# Notebook: a minibinder against the helix-turn-helix protein's aromatic groove

A tryptophan is the most distinctive residue at this site. It stands on a helix of an antitoxin Xre-like helix-turn-helix protein from Idiomarinaceae, close to a run of greasy residues, and the target's C-terminal tail lies nearby. The binder is a 94-residue minibinder that meets the target mainly through its helices 1 and 5.

Target sequence: MSYALSVNPIVFKERNNAYTLNDDQVAVSRFKRILEEWGVQPALWANILVGISIQTIEAPEQKLDQRLTPDQRERLFLVASYDDALKALFLQEQHRREWIQNKHQSLDGYSPLDILTCGSLLAMDELNDYLQRIIRS

Starting binder sequence: SKKVRKEIMELAKEKAKKILEKLGLEIDEEKLEENPDEVYDKAKEIIEKGEDEEKAIKEFLEEMPDGDSNSLYILARKMLELVRQEKDYVENNN

The tryptophan is target Trp99. Around it, target Leu89, Phe90 and Leu91 form a hydrophobic patch, while target Tyr130, Ile134 and Ser137 belong to the C-terminal end. Structures and effects alike are computed from a predicted interface; none is measured. Each round is compared with the reference, the best design so far.

## Round 1: Y73V

Binding-wise, the Y73V variant is predicted to be impaired, and the starting design stays the reference. Binder Tyr73, on helix 5, lies against target Leu89, Phe90 and Leu91, and its side chain hydrogen-bonds to the backbone of target Lys87. With valine, the model finds no placement firm enough to read contacts from. Valine is smaller and has no aromatic ring, which probably leaves the hydrophobic patch poorly covered.

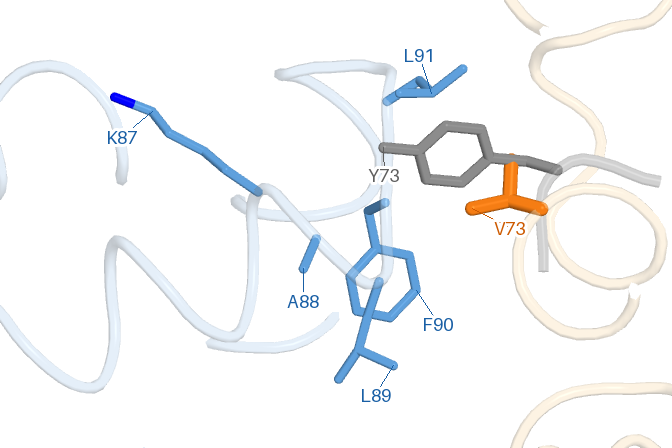
Close-up of Y73V, with the old side chain in gray, the new one in orange, and target Lys87, Ala88, Leu89, Phe90 and Leu91 in blue. Dashes in these pictures mark polar contacts in a single prediction; some don't hold up in repeat predictions, and the text doesn't count them.

## Round 2: K22M

Computed for K22M: tighter binding to the target, so this design becomes the reference. Binder residue 22 is on helix 1, where its backbone hydrogen-bonds to target Ser106 and Tyr130. Those bonds remain after the edit. Lysine's side chain rests on target Ile134 alone; methionine's reaches both Ile134 and Tyr130. Binder Ile19 also gains contact with target Ser137. An uncharged, flexible side chain likely suits these neighbors better than a charged one.

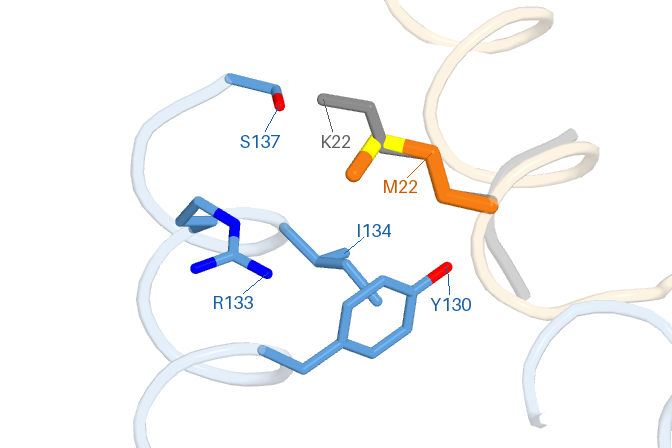
Close-up of K22M beside target Tyr130, Arg133, Ile134 and Ser137.

## Round 3: Y73I

With Y73I, the binder may well bind the target far less avidly, by this prediction; the reference stays. In the current reference, binder Tyr73 still covers target Leu89, Phe90 and Leu91, though its bond to Lys87 is no longer listed. Isoleucine gives no reliable pose. It is hydrophobic, like valine, so greasiness alone does not seem to be enough here; the missing aromatic ring is the likelier problem.

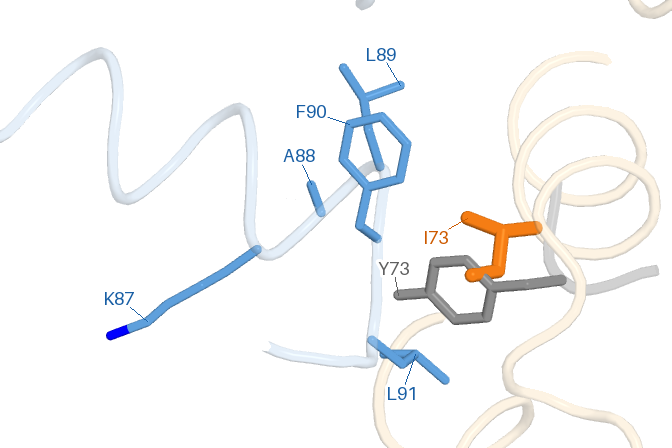
Close-up of Y73I beside target Lys87, Ala88, Leu89, Phe90 and Leu91.

## Round 4: M22N, L23F, R77Y

If we introduce M22N, L23F and R77Y together, what we will see is much looser binding, according to the model. The reference stays. Binder Met22 touches target Tyr130 and Ile134. Its neighbor Leu23 sits among target Leu89, Phe90, Trp99 and Ile134, with a backbone hydrogen bond to Trp99. On helix 5, binder Arg77 lies along target Ala88 and bonds to its backbone. None of the three replacements settles into a trustworthy position. Three sites change at once, so the loss cannot be assigned to any one of them.

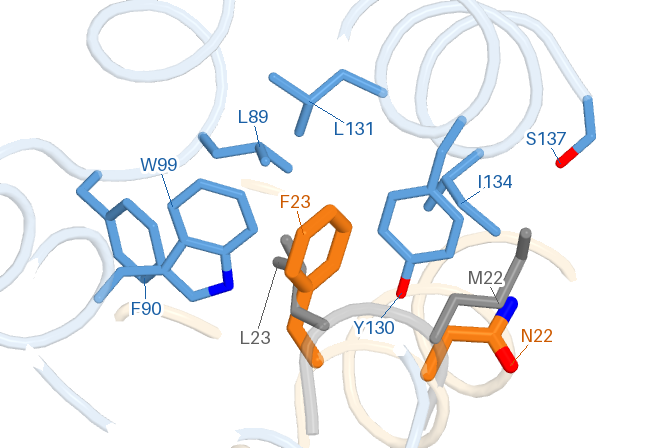
Close-up of L23F and M22N beside target Leu89, Phe90, Trp99, Tyr130, Leu131, Ile134 and Ser137.

## Round 5: L61K

Flag on L61K: possible affinity loss, and a large one as predicted. The reference stays. Binder Leu61, on helix 4, rests against target Leu91, a simple hydrophobic pairing. Lysine has no dependable modelled position there. Putting a positive charge next to a leucine is a plausible cause, though one lost contact does not by itself explain so large an effect.

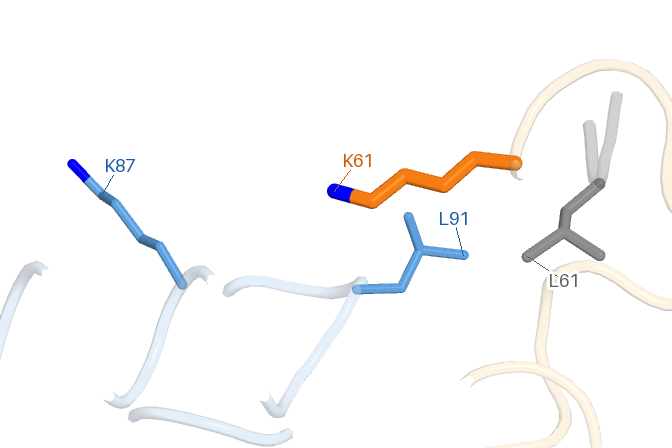
Close-up of L61K beside target Lys87 and Leu91.

## Round 6: L23Q

Binding-wise, the L23Q variant is severely impaired in the prediction, and the reference stays. This edit tests binder position 23 alone. Leucine there touches four target residues, Leu89, Phe90, Trp99 and Ile134, and its backbone bonds to Trp99. Glutamine yields no pose to rely on. It is similar in length but polar, so it probably pays a price for being buried among hydrophobic side chains.

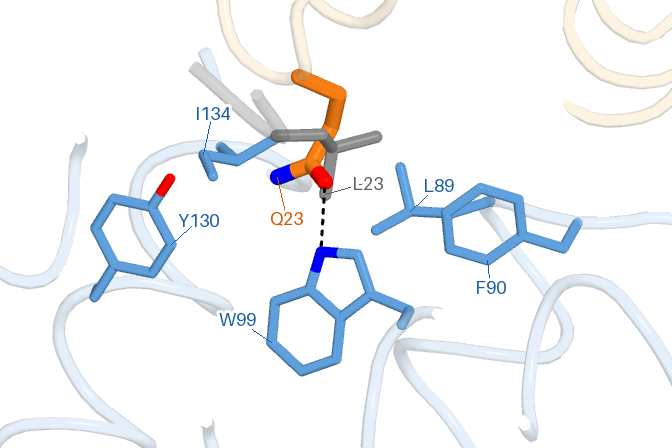
Close-up of L23Q beside target Leu89, Phe90, Trp99, Tyr130 and Ile134.

## Round 7: L25M, N70M, R77H

Computed for L25M, N70M and R77H together: far weaker binding to the target. The reference stays. Binder Leu25, in the loop after helix 1, touches target Phe90. Binder Asn70, on helix 5, touches Phe90 and His95 and hydrogen-bonds to His95. Binder Arg77 holds the backbone of target Ala88. After the edits, none of these positions has a confident arrangement, and the round cannot show which substitution does the damage.

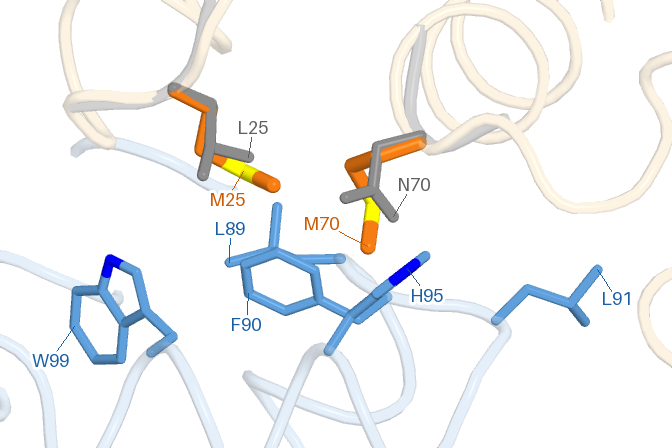
Close-up of N70M and L25M, with the variant laid onto the earlier design's pose, beside target Leu89, Phe90, Leu91, His95 and Trp99.

## Round 8: E38D

With E38D, the binder may well bind the target just as before, the model suggests, and the reference stays. Binder residue 38, on helix 3, has no steady contact with the target in either form. Aspartate keeps the negative charge and is only slightly shorter. Binder Arg77 loses its packing against target Ala88, with no clear predicted cost. The neutral result fits a position away from the interface.

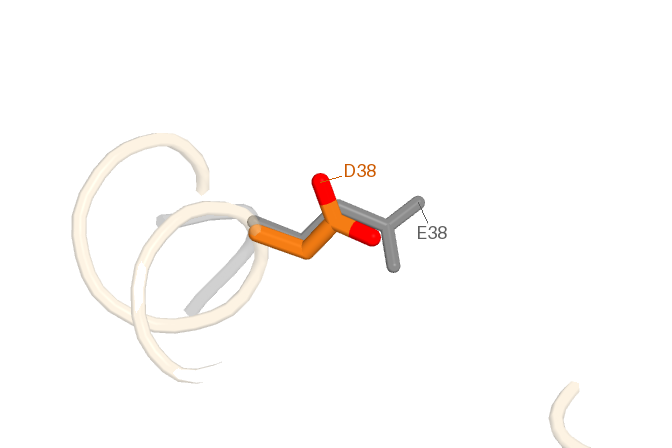
Close-up of E38D, where no target residue is close enough to be drawn.

## Round 9: Y73R

If we introduce Y73R, what we will see is far looser binding, as computed. The reference stays. Binder Tyr73 again starts out covering target Leu89, Phe90 and Leu91. Arginine is long enough to span a similar distance, yet it gives no stable placement. Its positive charge and lack of an aromatic ring are likely poor matches for this greasy surface.

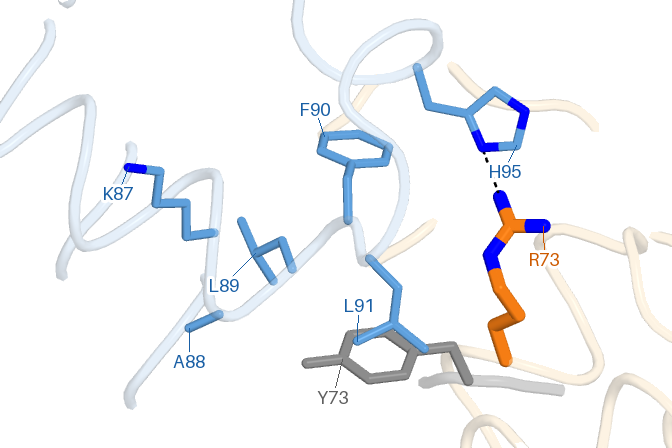
Close-up of Y73R beside target Lys87, Ala88, Leu89, Phe90, Leu91 and His95.

## Round 10: N70V, Y73K, K87Y

Flag on N70V, Y73K and K87Y combined: possible affinity loss, predicted to be large. The reference stays. Here K87Y refers to the binder's own Lys87, which has no steady target contact, and not to target Lys87. Binder Asn70 gives up its hydrogen bond to target His95, and binder Tyr73 gives up its ring over Leu89, Phe90 and Leu91. No new side chain is placed with confidence. Lysine at 73 is another charged residue facing the patch, but its share of the loss is not isolated.

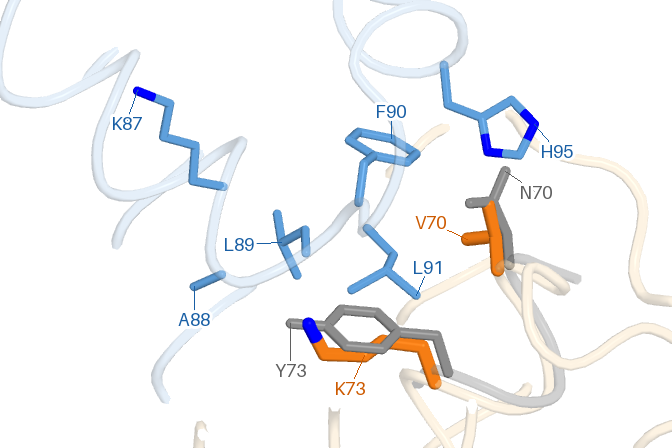
Close-up of Y73K and N70V beside target Lys87, Ala88, Leu89, Phe90, Leu91 and His95.

## Round 11: Y73N

Binding-wise, the Y73N variant is badly impaired, by prediction, and the reference stays. Asparagine replaces the tyrosine that lies over target Leu89, Phe90 and Leu91, and its own contacts cannot be read reliably. It is uncharged, so charge cannot be the whole story at this position. Asparagine is also small, polar and without a ring, which likely leaves the patch uncovered.

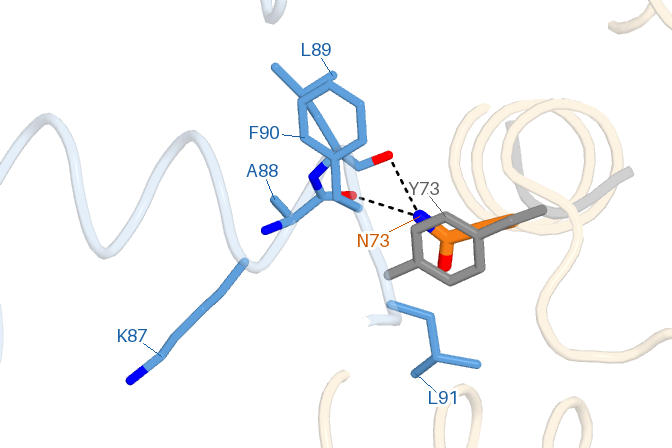
Close-up of Y73N beside target Lys87, Ala88, Leu89, Phe90 and Leu91.

## Round 12: G67M

Computed for G67M: essentially unaltered binding to the target, and the reference stays. Binder Gly67, in the loop before helix 5, only grazes target Leu91. Methionine grazes Leu91 and Gln92. Meanwhile binder Asp68 loses its contact with Gln92, and binder Arg77 loses its contact with Ala88. The light new touch and these small losses may roughly cancel.

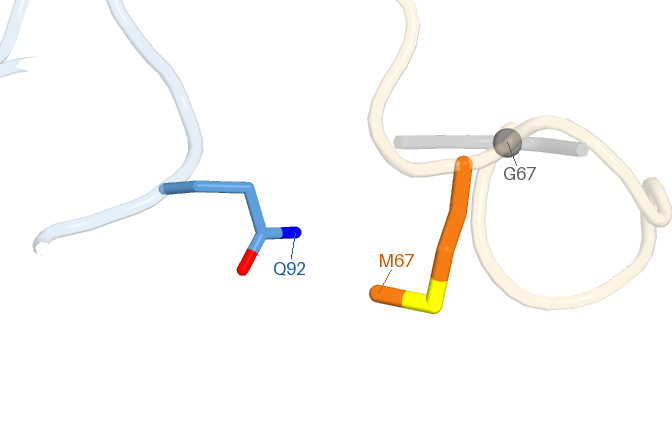
Close-up of G67M beside target Gln92.

## Round 13: I19A

With I19A, the binder may well bind the target more avidly, the prediction says, and this design becomes the reference. Binder Ile19, on helix 1, lies against target Ile134 and Ser137; alanine keeps only a light touch on Ile134. Elsewhere, the side chain of binder Lys15 gains a hydrogen bond to the backbone of Ser137, and that of binder Lys78 gains one to the backbone of Ile134. The smaller residue may give the C-terminal end room to settle into these bonds.

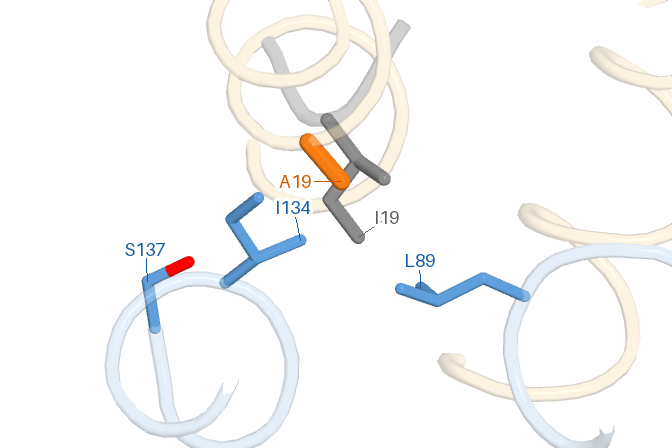
Close-up of I19A beside target Leu89, Ile134 and Ser137.

## Round 14: D68S

If we introduce D68S, what we will see is looser binding, in the model's estimate. The reference stays. Binder Asp68, in the loop leading into helix 5, makes slight contact with target Gln92 and His95, and serine does the same. The recorded change is farther off: binder Lys78 loses its side-chain bond to the backbone of target Ser137. That may contribute, but the contacts at position 68 itself do not explain the result.

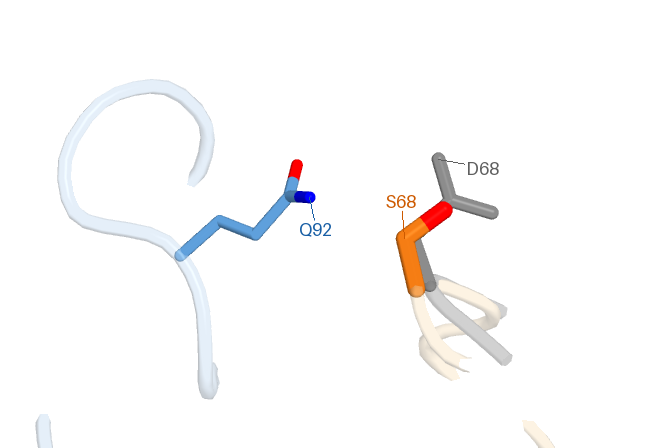
Close-up of D68S beside target Gln92.

## Round 15: N70F

Flag on N70F: possible affinity loss, and a large one as computed. The reference stays. Binder Asn70 sits against target Phe90 and hydrogen-bonds to His95. Phenylalanine cannot make that side-chain bond and is much bulkier, and the model does not place it with confidence. Bulk is the likelier fault, since an aromatic residue might otherwise be expected to suit Phe90.

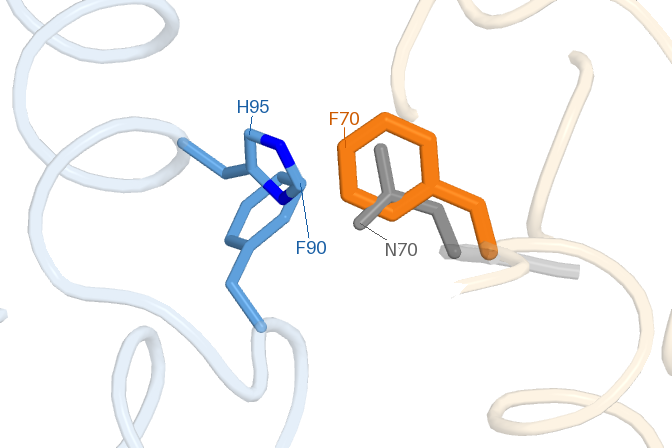
Close-up of N70F beside target Phe90 and His95.

## Round 16: Y73R

Binding-wise, the Y73R variant is again predicted to be strongly impaired, this time against the newer reference, which stays. Binder Tyr73 has regained its side-chain bond to the backbone of target Lys87 and still covers Leu89, Phe90 and Leu91. Arginine once more has no believable pose. The changes made on helix 1 since the starting design do not make this charged side chain acceptable, probably because the patch it faces is still hydrophobic.

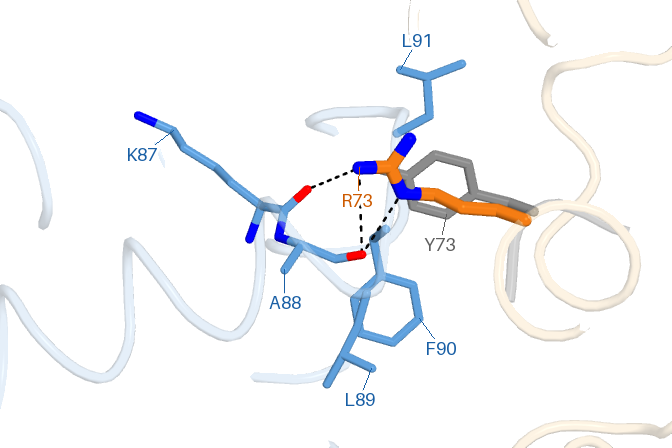
Close-up of Y73R beside target Lys87, Ala88, Leu89, Phe90 and Leu91.

## Round 17: D68G, N70P, Y73F

Computed for D68G, N70P and Y73F together: tighter binding to the target, and the combination becomes the reference. Gly68 gains a backbone hydrogen bond to target His95. Pro70 gives up asparagine's side-chain bond but touches both Phe90 and His95. Phe73 loses tyrosine's bond to Lys87, keeps the aromatic ring, and adds Ala88 to its contacts with Leu89, Phe90 and Leu91. Binder Lys15 loses its bond to Ser137. The gains may outweigh the losses, but no single edit can be credited.

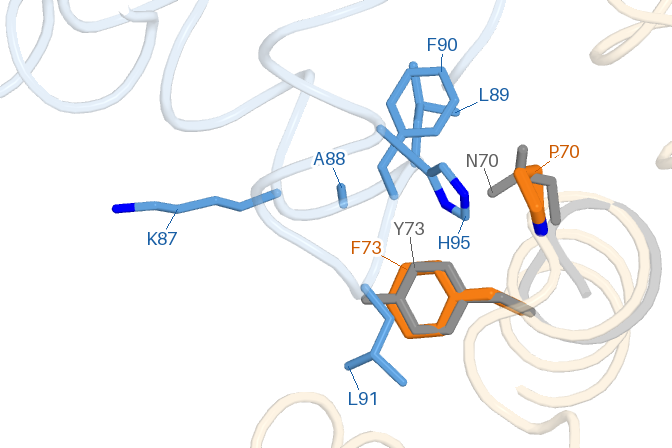
Close-up of Y73F and N70P beside target Lys87, Ala88, Leu89, Phe90, Leu91 and His95.

## Round 18: M22Q

With M22Q, the binder may well bind the target less avidly, as modelled, and the reference stays. Glutamine keeps the backbone bonds to target Ser106 and Tyr130 and the contact with Ile134. It loses methionine's contact with the Tyr130 side of the pocket, and binder Leu23 loses its contact with Phe90. A polar side chain is likely less at ease here than methionine.

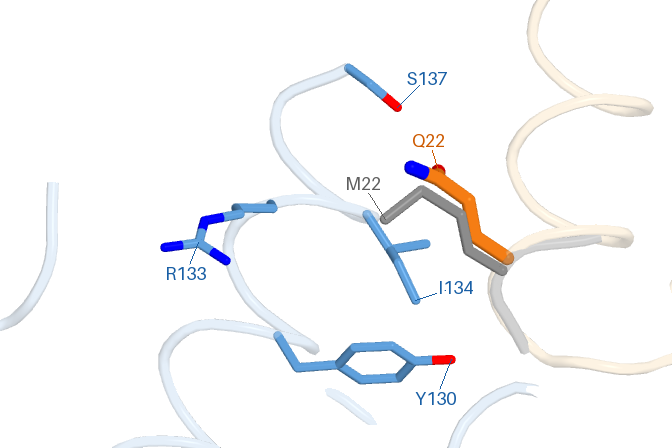
Close-up of M22Q beside target Tyr130, Arg133, Ile134 and Ser137.

## Round 19: K15R, F73Y, K78G

If we introduce K15R, F73Y and K78G together, what we will see is far looser binding, by the same kind of prediction. The reference stays. Arg15 still touches target Ser137, so little changes there. Tyr73 regains the bond to Lys87 but loses Ala88. Gly78 has no side chain to replace lysine's bonds to the backbones of Ile134, Ile135 and Ser137. Binder Lys18 gains contact with Ser137. The loss at 78 is the largest change in contacts and may matter most, though the round does not isolate it.

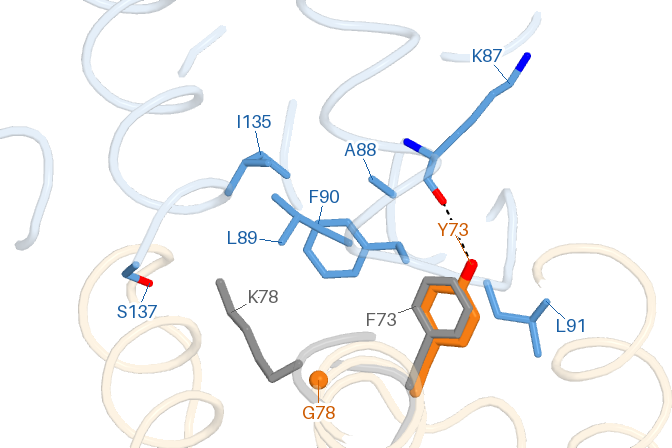
Close-up of F73Y and K78G beside target Lys87, Ala88, Leu89, Phe90, Leu91, Ile135 and Ser137.

## The best design

The design from round 17 is the overall best, predicted to bind far better than the starting one. It carries K22M, I19A, D68G, N70P and Y73F.

Final binder sequence: SKKVRKEIMELAKEKAKKALEMLGLEIDEEKLEENPDEVYDKAKEIIEKGEDEEKAIKEFLEEMPDGGSPSLFILARKMLELVRQEKDYVENNN

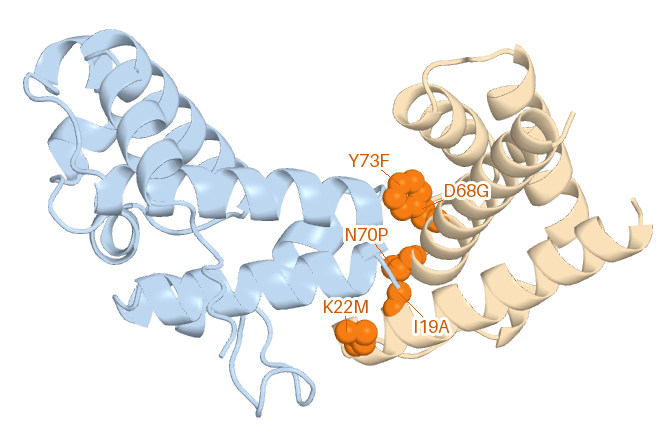
The whole final complex, with the target in pale blue, the binder in pale orange, and the side chains that differ from the start as orange spheres.

## What this target wants from a binder

The predictions favor a hydrophobic core built from two binder helices. At position 73, they favor an aromatic ring over target Leu89, Phe90 and Leu91: valine, isoleucine, asparagine and arginine all lose when tested alone. Phenylalanine appears in the best design, but its advantage over tyrosine is never isolated. At position 23, leucine suits the pocket around Trp99, and glutamine does not. Leucine at 61 is favored over lysine beside Leu91.

Near the C-terminal end, methionine at 22 is favored over both lysine and glutamine, and alanine at 19 over isoleucine. Lysine at 78 is worth keeping for its bonds to the target backbone, although its removal is tested only alongside other edits.

Where helix 5 begins, phenylalanine at 70 is disfavored. Proline there works together with glycine at 68 and phenylalanine at 73, while serine at 68 alone is disfavored. Positions 38 and 67 tolerate the edits tried. Above all, the predictions advise against placing charged or small polar side chains on the hydrophobic patch.